User: The target is gliding motility protein GldC from Sphingobacteriales bacterium UPWRP_1.

Target sequence: MSQQQPENISRVSEITFSVGLNDSNIPVLLQWDADDHPVKGKKTCKSVLIALWDGDTKNTLRIDLWTKDMEVNEMNHFFFQTLITMSDTFERATGNAELSQKMRMFAQQFAQELKLKPPSGGK

Starting minibinder: SISEEAFKEAIKEVLERFNERIEKAKENEVIEIGEVIEVSGPEGPIIIEVEVAQKHGNIIAFYVVDKETGEEYWEFLTKKEIKEILNQ

Computed backbone of the complex, before any changes:
Amino acid sequence: MSQQQPENISRVSEITFSVGLNDSNIPVLLQWDADDHPVKGKKTCKSVLIALWDGDTKNTLRIDLWTKDMEVNEMNHFFFQTLITMSDTFERATGNAELSQKMRMFAQQFAQELKLKPPSGGK
Amino acid sequence: SISEEAFKEAIKEVLERFNERIEKAKENEVIEIGEVIEVSGPEGPIIIEVEVAQKHGNIIAFYVVDKETGEEYWEFLTKKEIKEILNQ
Repeated sequence: MSQQQPENISRVSEITFSVGLNDSNIPVLLQWDADDHPVKGKKTCKSVLIALWDGDTKNTLRIDLWTKDMEVNEMNHFFFQTLITMSDTFERATGNAELSQKMRMFAQQFAQELKLKPPSGGK
Repeated sequence: SISEEAFKEAIKEVLERFNERIEKAKENEVIEIGEVIEVSGPEGPIIIEVEVAQKHGNIIAFYVVDKETGEEYWEFLTKKEIKEILNQ
């Protein structure tokens, strides 16, 4: 009598974040590393948004961090790009191109209202 | 403002010249385009400049300037849409 085997794990790949806090417990350094990333070693970033779907509770858990020196305009660009890539992920995961396009219509309006421009060498 | 369909029709010639560079670009790389094109509008032709393209996964973002009004905005195409435009 054979039990149905649980799904086999071939390997484990870890993603790690390190948060440097100052004396007031404010993030001043964010570093990350990923086992599967081609560039080795800890890499620095200024902002992290993590959304976790808990399949048991059917809730999204959030971890949102950014360093003290993250500027408002940087945050605006970060969200603009995040809106675009969320639309891409949603389309790839669900096949719903129509709603994905509506998400990009919002991203377009978002950038227009904030007057977001491409990065330029004249910066 | 221009419709999505009008943009897709007008952008084909730009894509024919720039798609190889777009495909080779790194994530978030800014690709200088600087092409002025004519787009059909409800009150006649509209002249726009496509200044840059920028890659965000499977989405290519184009920064556009309306040459008559000075309005600046982003337009998006998926890699799939670009392939369809180029293969028509």

Advisor: All structures and outcomes here are computed predictions, with no experimental confirmation.

User: Is binding gained or reduced with Ile47Leu/His56Phe/Tyr63Phe/Glu75Gln?

Advisor: Gained, in the prediction, so this candidate becomes the reference for further mutations. On strand 3, binder Phe56 rests against target Gln81 and Ile84, as histidine did, and may suit that partly hydrophobic patch better. Binder Phe63 loses a hydrogen bond but still covers target Lys117 and Pro118. Positions 47 and 75 make little or no contact, and no mutation earns individual credit.

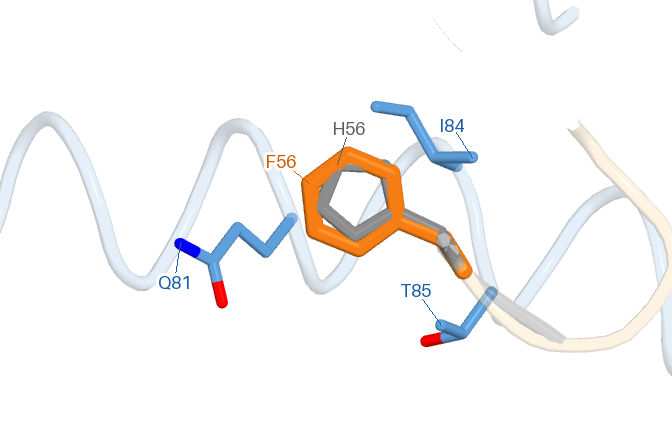
His56Phe beside target Gln81, Ile84 and Thr85, with the old side chain gray, the new orange and target residues blue. Only one of the repeated predictions is pictured each time, with dashes for its possible hydrogen bonds; the text goes by what most predictions agree on, which may be fewer bonds.

User: After Glu51Val/Phe56Trp/Ile59Val/Phe76Met, does the binder attach better?

Advisor: No, it is predicted to attach less well. Binder Trp56 reaches target Phe80, but Val59 loses target Asp88, and Met76 loses target Phe80 and Ala107. Thinner packing against the target's helices may be responsible.

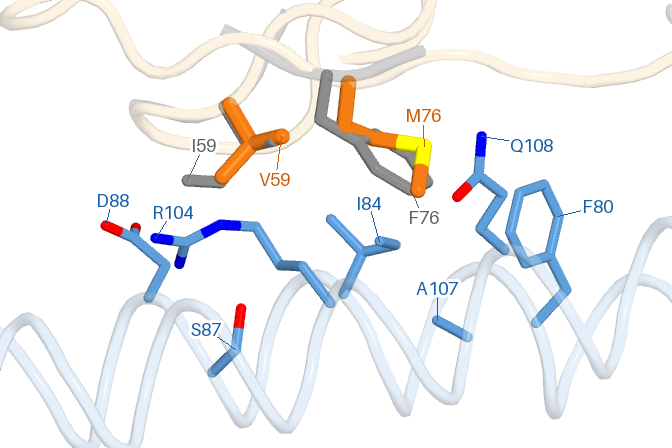
Phe76Met and Ile59Val near target Phe80, Ile84, Asp88 and Ala107.

User: Is binding impaired by Glu51Asp/Phe56Ala/Glu72Asp/Phe76Leu?

Advisor: Yes, predicted binding is severely impaired. Binder Asp72 keeps the salt bridge to target Lys117, but Ala56 loses target Gln81, and Leu76 loses target Phe80 and Ala107. Binder Asn58 and Trp74 also lose backbone hydrogen bonds, suggesting a wider loosening.

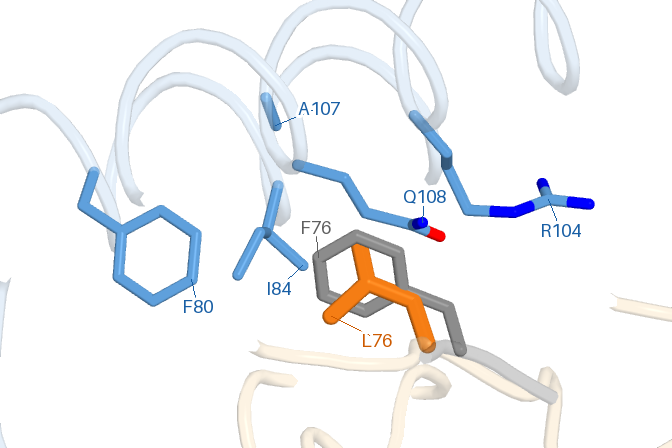
Phe76Leu among target Phe80, Ile84, Arg104, Ala107 and Gln108.

User: Determine whether binding rises after Ser1Asn.

Advisor: No, predicted binding stays about flat, and the reference stands. The binder's first residue gains a hydrogen bond to target Gln112, perhaps worth little at a mobile chain end.

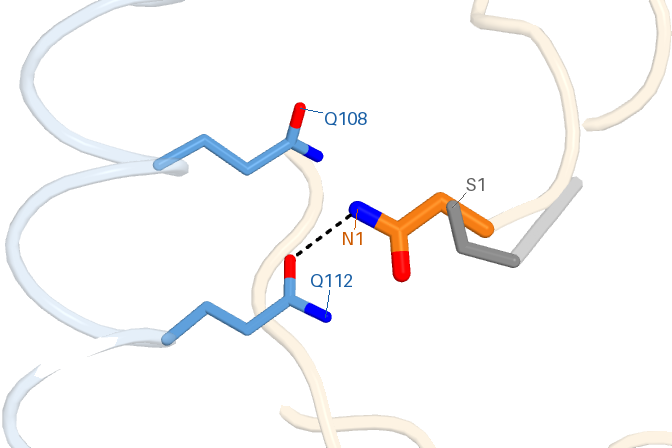
Ser1Asn near target Gln108 and Gln112.

User: I'm considering ordering Asn28Ile/Glu51Pro/Gln54Arg/Phe63Thr. Does it bind better or worse than the reference?

Advisor: Far worse, by prediction, and no reliable binding arrangement emerges. Threonine removes the ring that lay against target Lys117 and Pro118, while proline could disrupt the binder's strand 3.

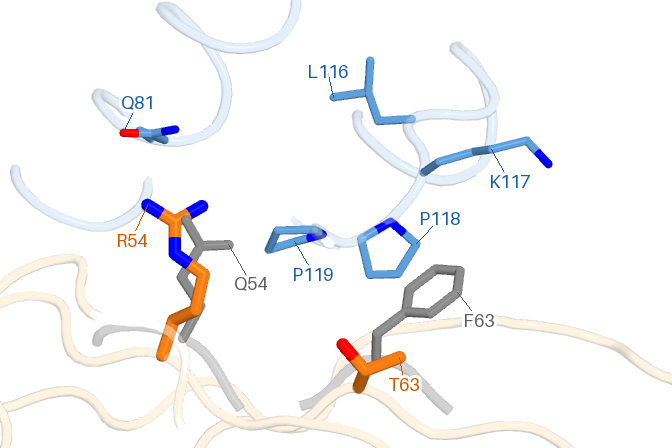
Phe63Thr and Gln54Arg with target Gln81, Lys117, Pro118 and Pro119.

User: Classify the effect of Ala10Ser/Glu13Asp/Val52Thr/Phe56His on affinity: enhancing, neutral or detrimental?

Advisor: Detrimental, as modelled. Binder positions 10 and 13 make no lasting contact, Thr52 still meets target Pro118, and His56 still meets target Gln81 and Ile84. The partners are unchanged, so the cost may lie in placing more polar groups against hydrophobic surfaces.

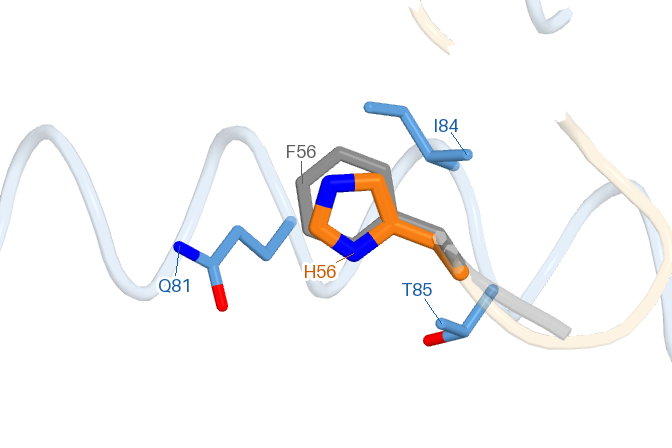
Phe56His beside target Gln81, Ile84 and Thr85.

User: Is binding gained or reduced with Asn28His/Val30Lys/Glu71Asp/Gln75Asn?

Advisor: Reduced, in the prediction. Binder Lys30 trades valine's packing against target Pro119 for a hydrogen bond to its backbone, and the shorter Asp71 loses target Gln112. New contacts, including a hydrogen bond from binder Asn75 to target Gln108, apparently fail to compensate.

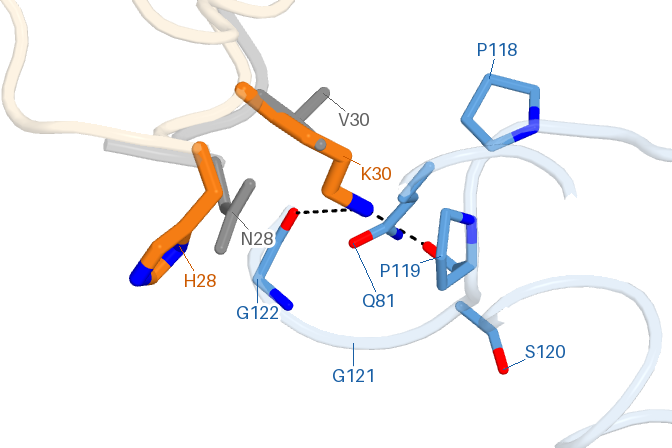
Val30Lys and Asn28His with target Gln81, Pro118 and Pro119.

User: Does the binder attach better after Glu35Gln/Phe56Asn/Ile59Lys/Phe63Tyr?

Advisor: No, it is expected to attach far less well, and its placement is uncertain. Binder Phe56 and Ile59 both cover target Ile84 in the reference, so polar and charged replacements plausibly spoil a hydrophobic cluster.

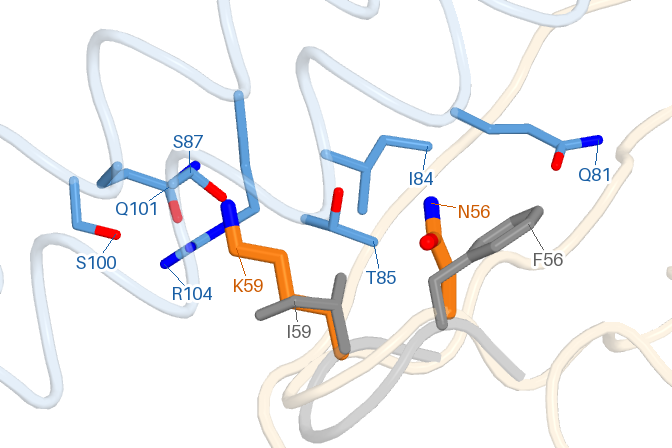
Ile59Lys and Phe56Asn, overlaid on the reference pose, near target Gln81, Ile84 and Arg104.

User: Is binding impaired by Phe76Tyr?

Advisor: Yes, predicted binding is greatly impaired. On the binder's strand 5, Phe76 nestles among target Phe80, Ile84, Arg104, Ala107 and Gln108. Tyrosine gains a hydrogen bond to the Gln108 backbone but loses Ala107. Only a hydroxyl is added, suggesting that this pocket poorly tolerates extra bulk or polarity.

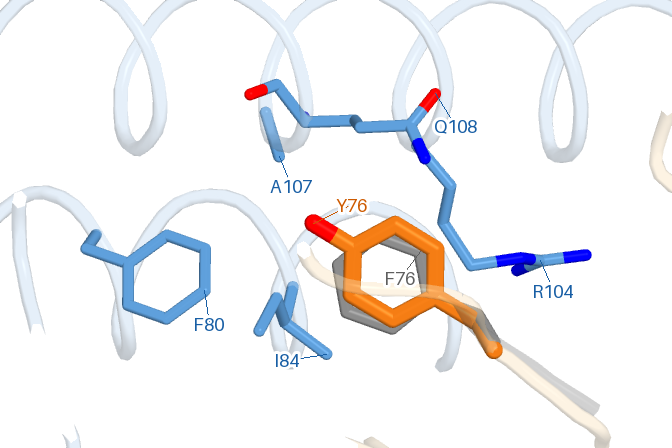
Phe76Tyr among target Phe80, Ile84, Arg104, Ala107 and Gln108.

User: Determine whether binding rises after Glu51Gln/Phe56Tyr/Glu72Met/Phe76Trp.

Advisor: No, computed binding falls sharply, with no trustworthy structure for the complex. Binder Met72 cannot form glutamate's salt bridge to target Lys117, and tryptophan may overcrowd the pocket around binder position 76.

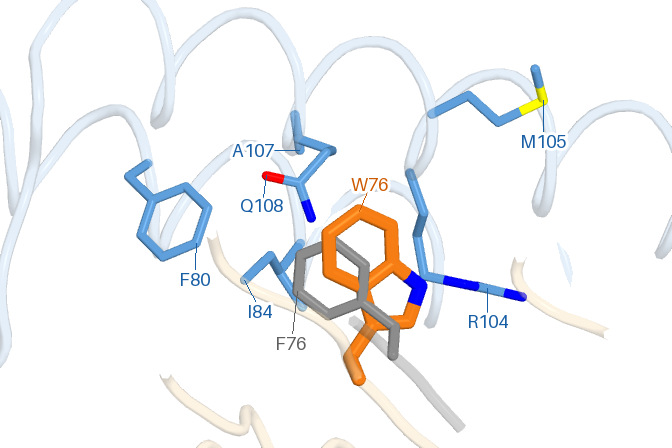
Phe76Trp with target Phe80, Ile84, Arg104 and Ala107.

User: Would Glu32Leu/Phe56Tyr/Phe63Trp/Glu72Val bind better or worse than the reference?

Advisor: Much worse, by prediction. The larger rings keep their partners, but the binder loses its salt bridge to target Lys117 and the hydrogen bonds from positions 32 and 71 to target Ser120 and Gln112. Either these losses or ring size could matter.

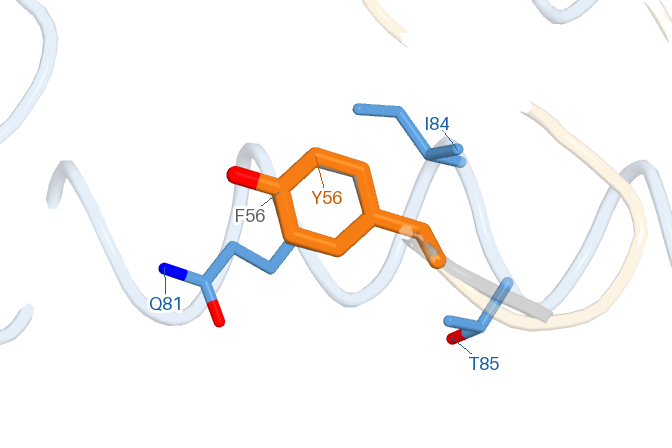
Phe56Tyr beside target Gln81, Ile84 and Thr85.

User: Is Phe63Gln enhancing, neutral or detrimental for affinity?

Advisor: Strongly detrimental, as modelled. This lone mutation on strand 4 leaves the binder without a dependable placement. Target Pro118 and the hydrocarbon stem of Lys117 probably need the flat, nonpolar face that phenylalanine offers and glutamine lacks.

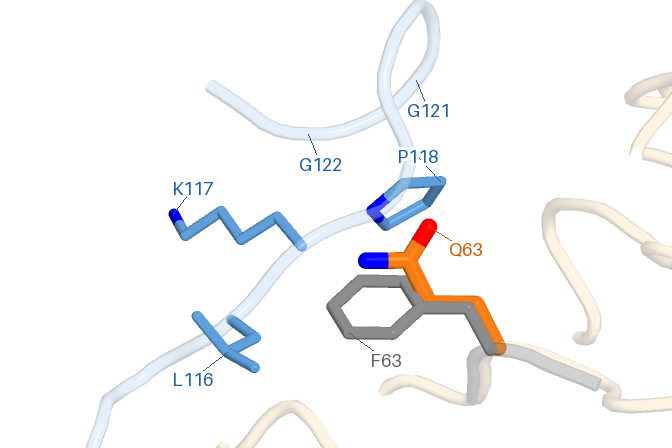
Phe63Gln, overlaid on the reference pose, near target Leu116, Lys117 and Pro118.

User: Is binding gained or reduced with Glu4Leu?

Advisor: Gained, in the prediction, and this candidate becomes the reference. On the binder's first helix, Leu4 gives up glutamate's hydrogen bond to target Gln101 but still rests against it. Leucine may provide that packing without the cost of stripping water from a charge.

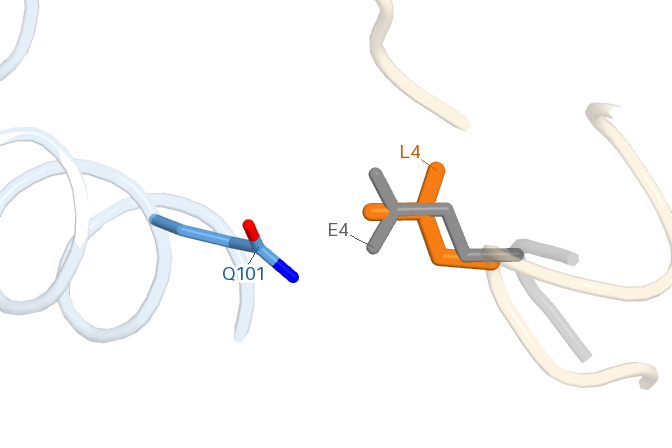
Glu4Leu beside target Gln101.

User: After Leu4Thr/Asn58Arg/Trp74Phe/Phe76Gln, does the binder attach better?

Advisor: No, predicted attachment is far weaker, and the new contacts cannot be trusted. In the reference, binder Asn58 hydrogen-bonds to target Asp88, while binder Trp74 lies against target Phe80, Ala111, Lys117 and Pro118 and bonds to the Leu116 backbone. Replacing both along with Phe76 probably dismantles the core of the interface.

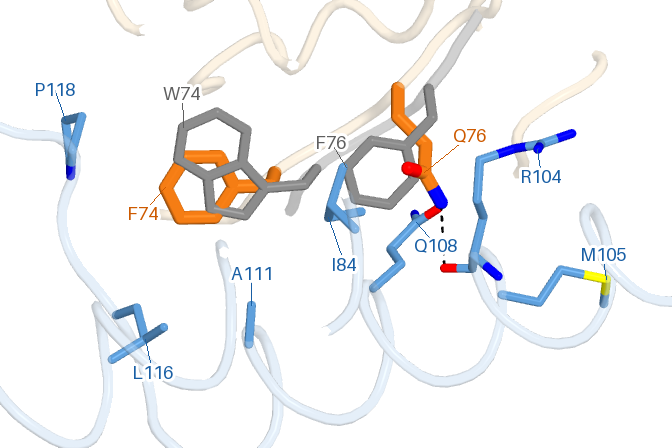
Trp74Phe and Phe76Gln with target Ile84, Gln108, Leu116 and Pro118.

User: Is binding impaired by Asn28Asp/Phe56Leu/Glu71Arg/Glu72Arg?

Advisor: Yes, heavily, according to the prediction. Binder Leu56 keeps the ring's partners, but the arginines forfeit the hydrogen bond to target Gln112 and the salt bridge to target Lys117, which may now repel them. Binder Phe76 also loses target Ala107.

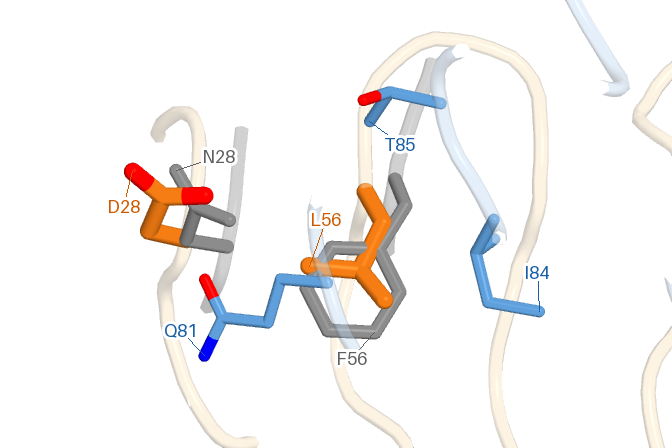
Phe56Leu and Asn28Asp near target Gln81, Ile84 and Thr85.

User: Determine whether binding rises after Leu4Phe/Gln54Arg/Glu71Asp/Glu72Met.

Advisor: No, predicted binding falls. Binder Phe4 and Asp71 lose target Gln101 and Gln112 respectively, and Met72 touches target Lys117 without a salt bridge. New packing between binder Arg54 and target Pro119 seems insufficient to offset this.

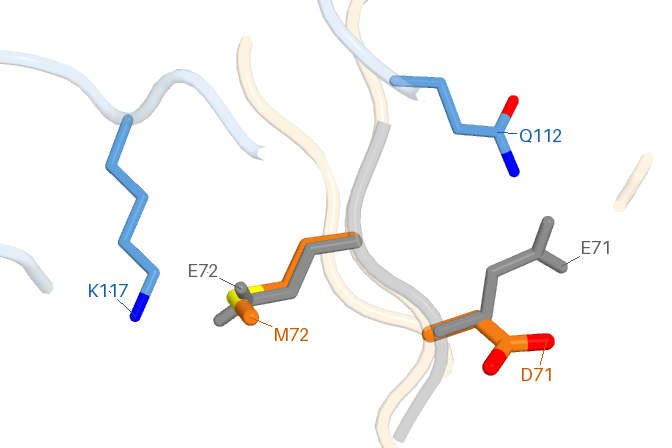
Glu72Met and Glu71Asp near target Gln112 and Lys117.

User: If I order Gly57Ser, should I expect better or worse binding?

Advisor: Neither; predicted binding is about the same, so glycine stays. In the binder's loop, Ser57 gains a hydrogen bond to target Asp88 while neighboring Asn58 loses its backbone bond to that residue, apparently an even trade.

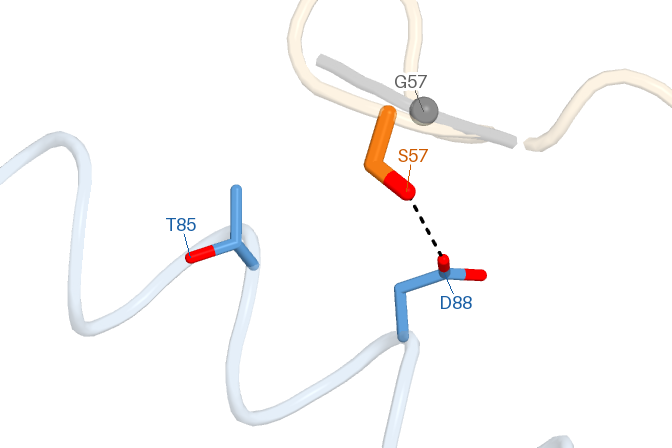
Gly57Ser beside target Thr85 and Asp88.

User: Classify Phe56Trp/Asn58His/Ile59Tyr/Gln75Phe: enhancing, neutral or detrimental?

Advisor: Strongly detrimental to predicted affinity, and the binder sits differently. Its Trp56 leaves target Ile84 and reaches His77, Pro118 and Pro119, while binder His58 and Tyr59 both lose target Asp88. The bulkier side chains may not fit the earlier arrangement.

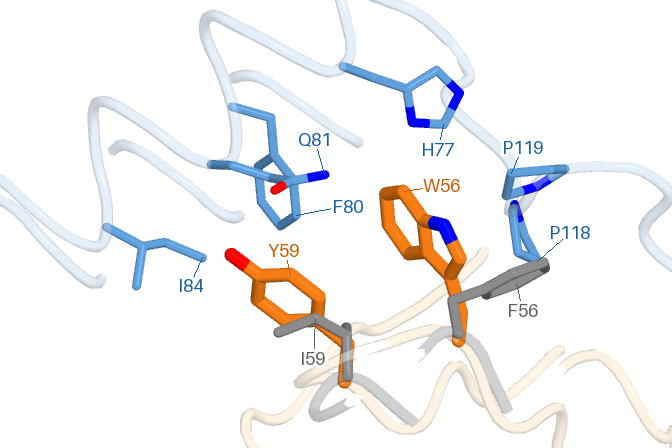
Phe56Trp and Ile59Tyr, with the reference binder overlaid on the new pose, near target His77, Gln81, Ile84 and Pro118.

User: Which candidate is best overall?

Advisor: The one carrying Glu4Leu/Ile47Leu/His56Phe/Tyr63Phe/Glu75Gln, which is predicted to bind far better than the starting design.

Final sequence: SISLEAFKEAIKEVLERFNERIEKAKENEVIEIGEVIEVSGPEGPILIEVEVAQKFGNIIAFFVVDKETGEEYWQFLTKKEIKEILNQ

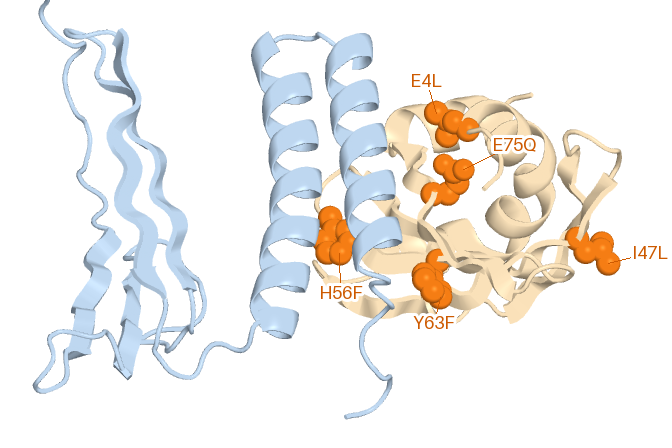
The final complex, with the target pale blue, the binder pale orange and side chains that differ from the start as orange spheres.

User: What does this target want from a binder?

Advisor: The predictions favor a hydrophobic sheet face covering target Phe80, Ile84 and Ala107 and the loop at Lys117 and Pro118. Single mutations give the clearest support to binder Phe76 and Phe63, and to Leu4 on the helix. Binder Phe56, Ile59 and Trp74 complete the core, with Val30 and Val52 against the target's prolines, though their evidence comes from combined mutations. The same caution applies to the polar rim, where binder Asn58, Glu71 and Glu72 meet target Asp88, Gln112 and Lys117.

The predictions argue against adding a hydroxyl at binder position 76 or exchanging the ring at 63 for a polar chain, and more tentatively against resizing core residues or reversing the rim's negative charges. An extra hydrogen bond is no guarantee of improvement, especially when it costs nonpolar packing.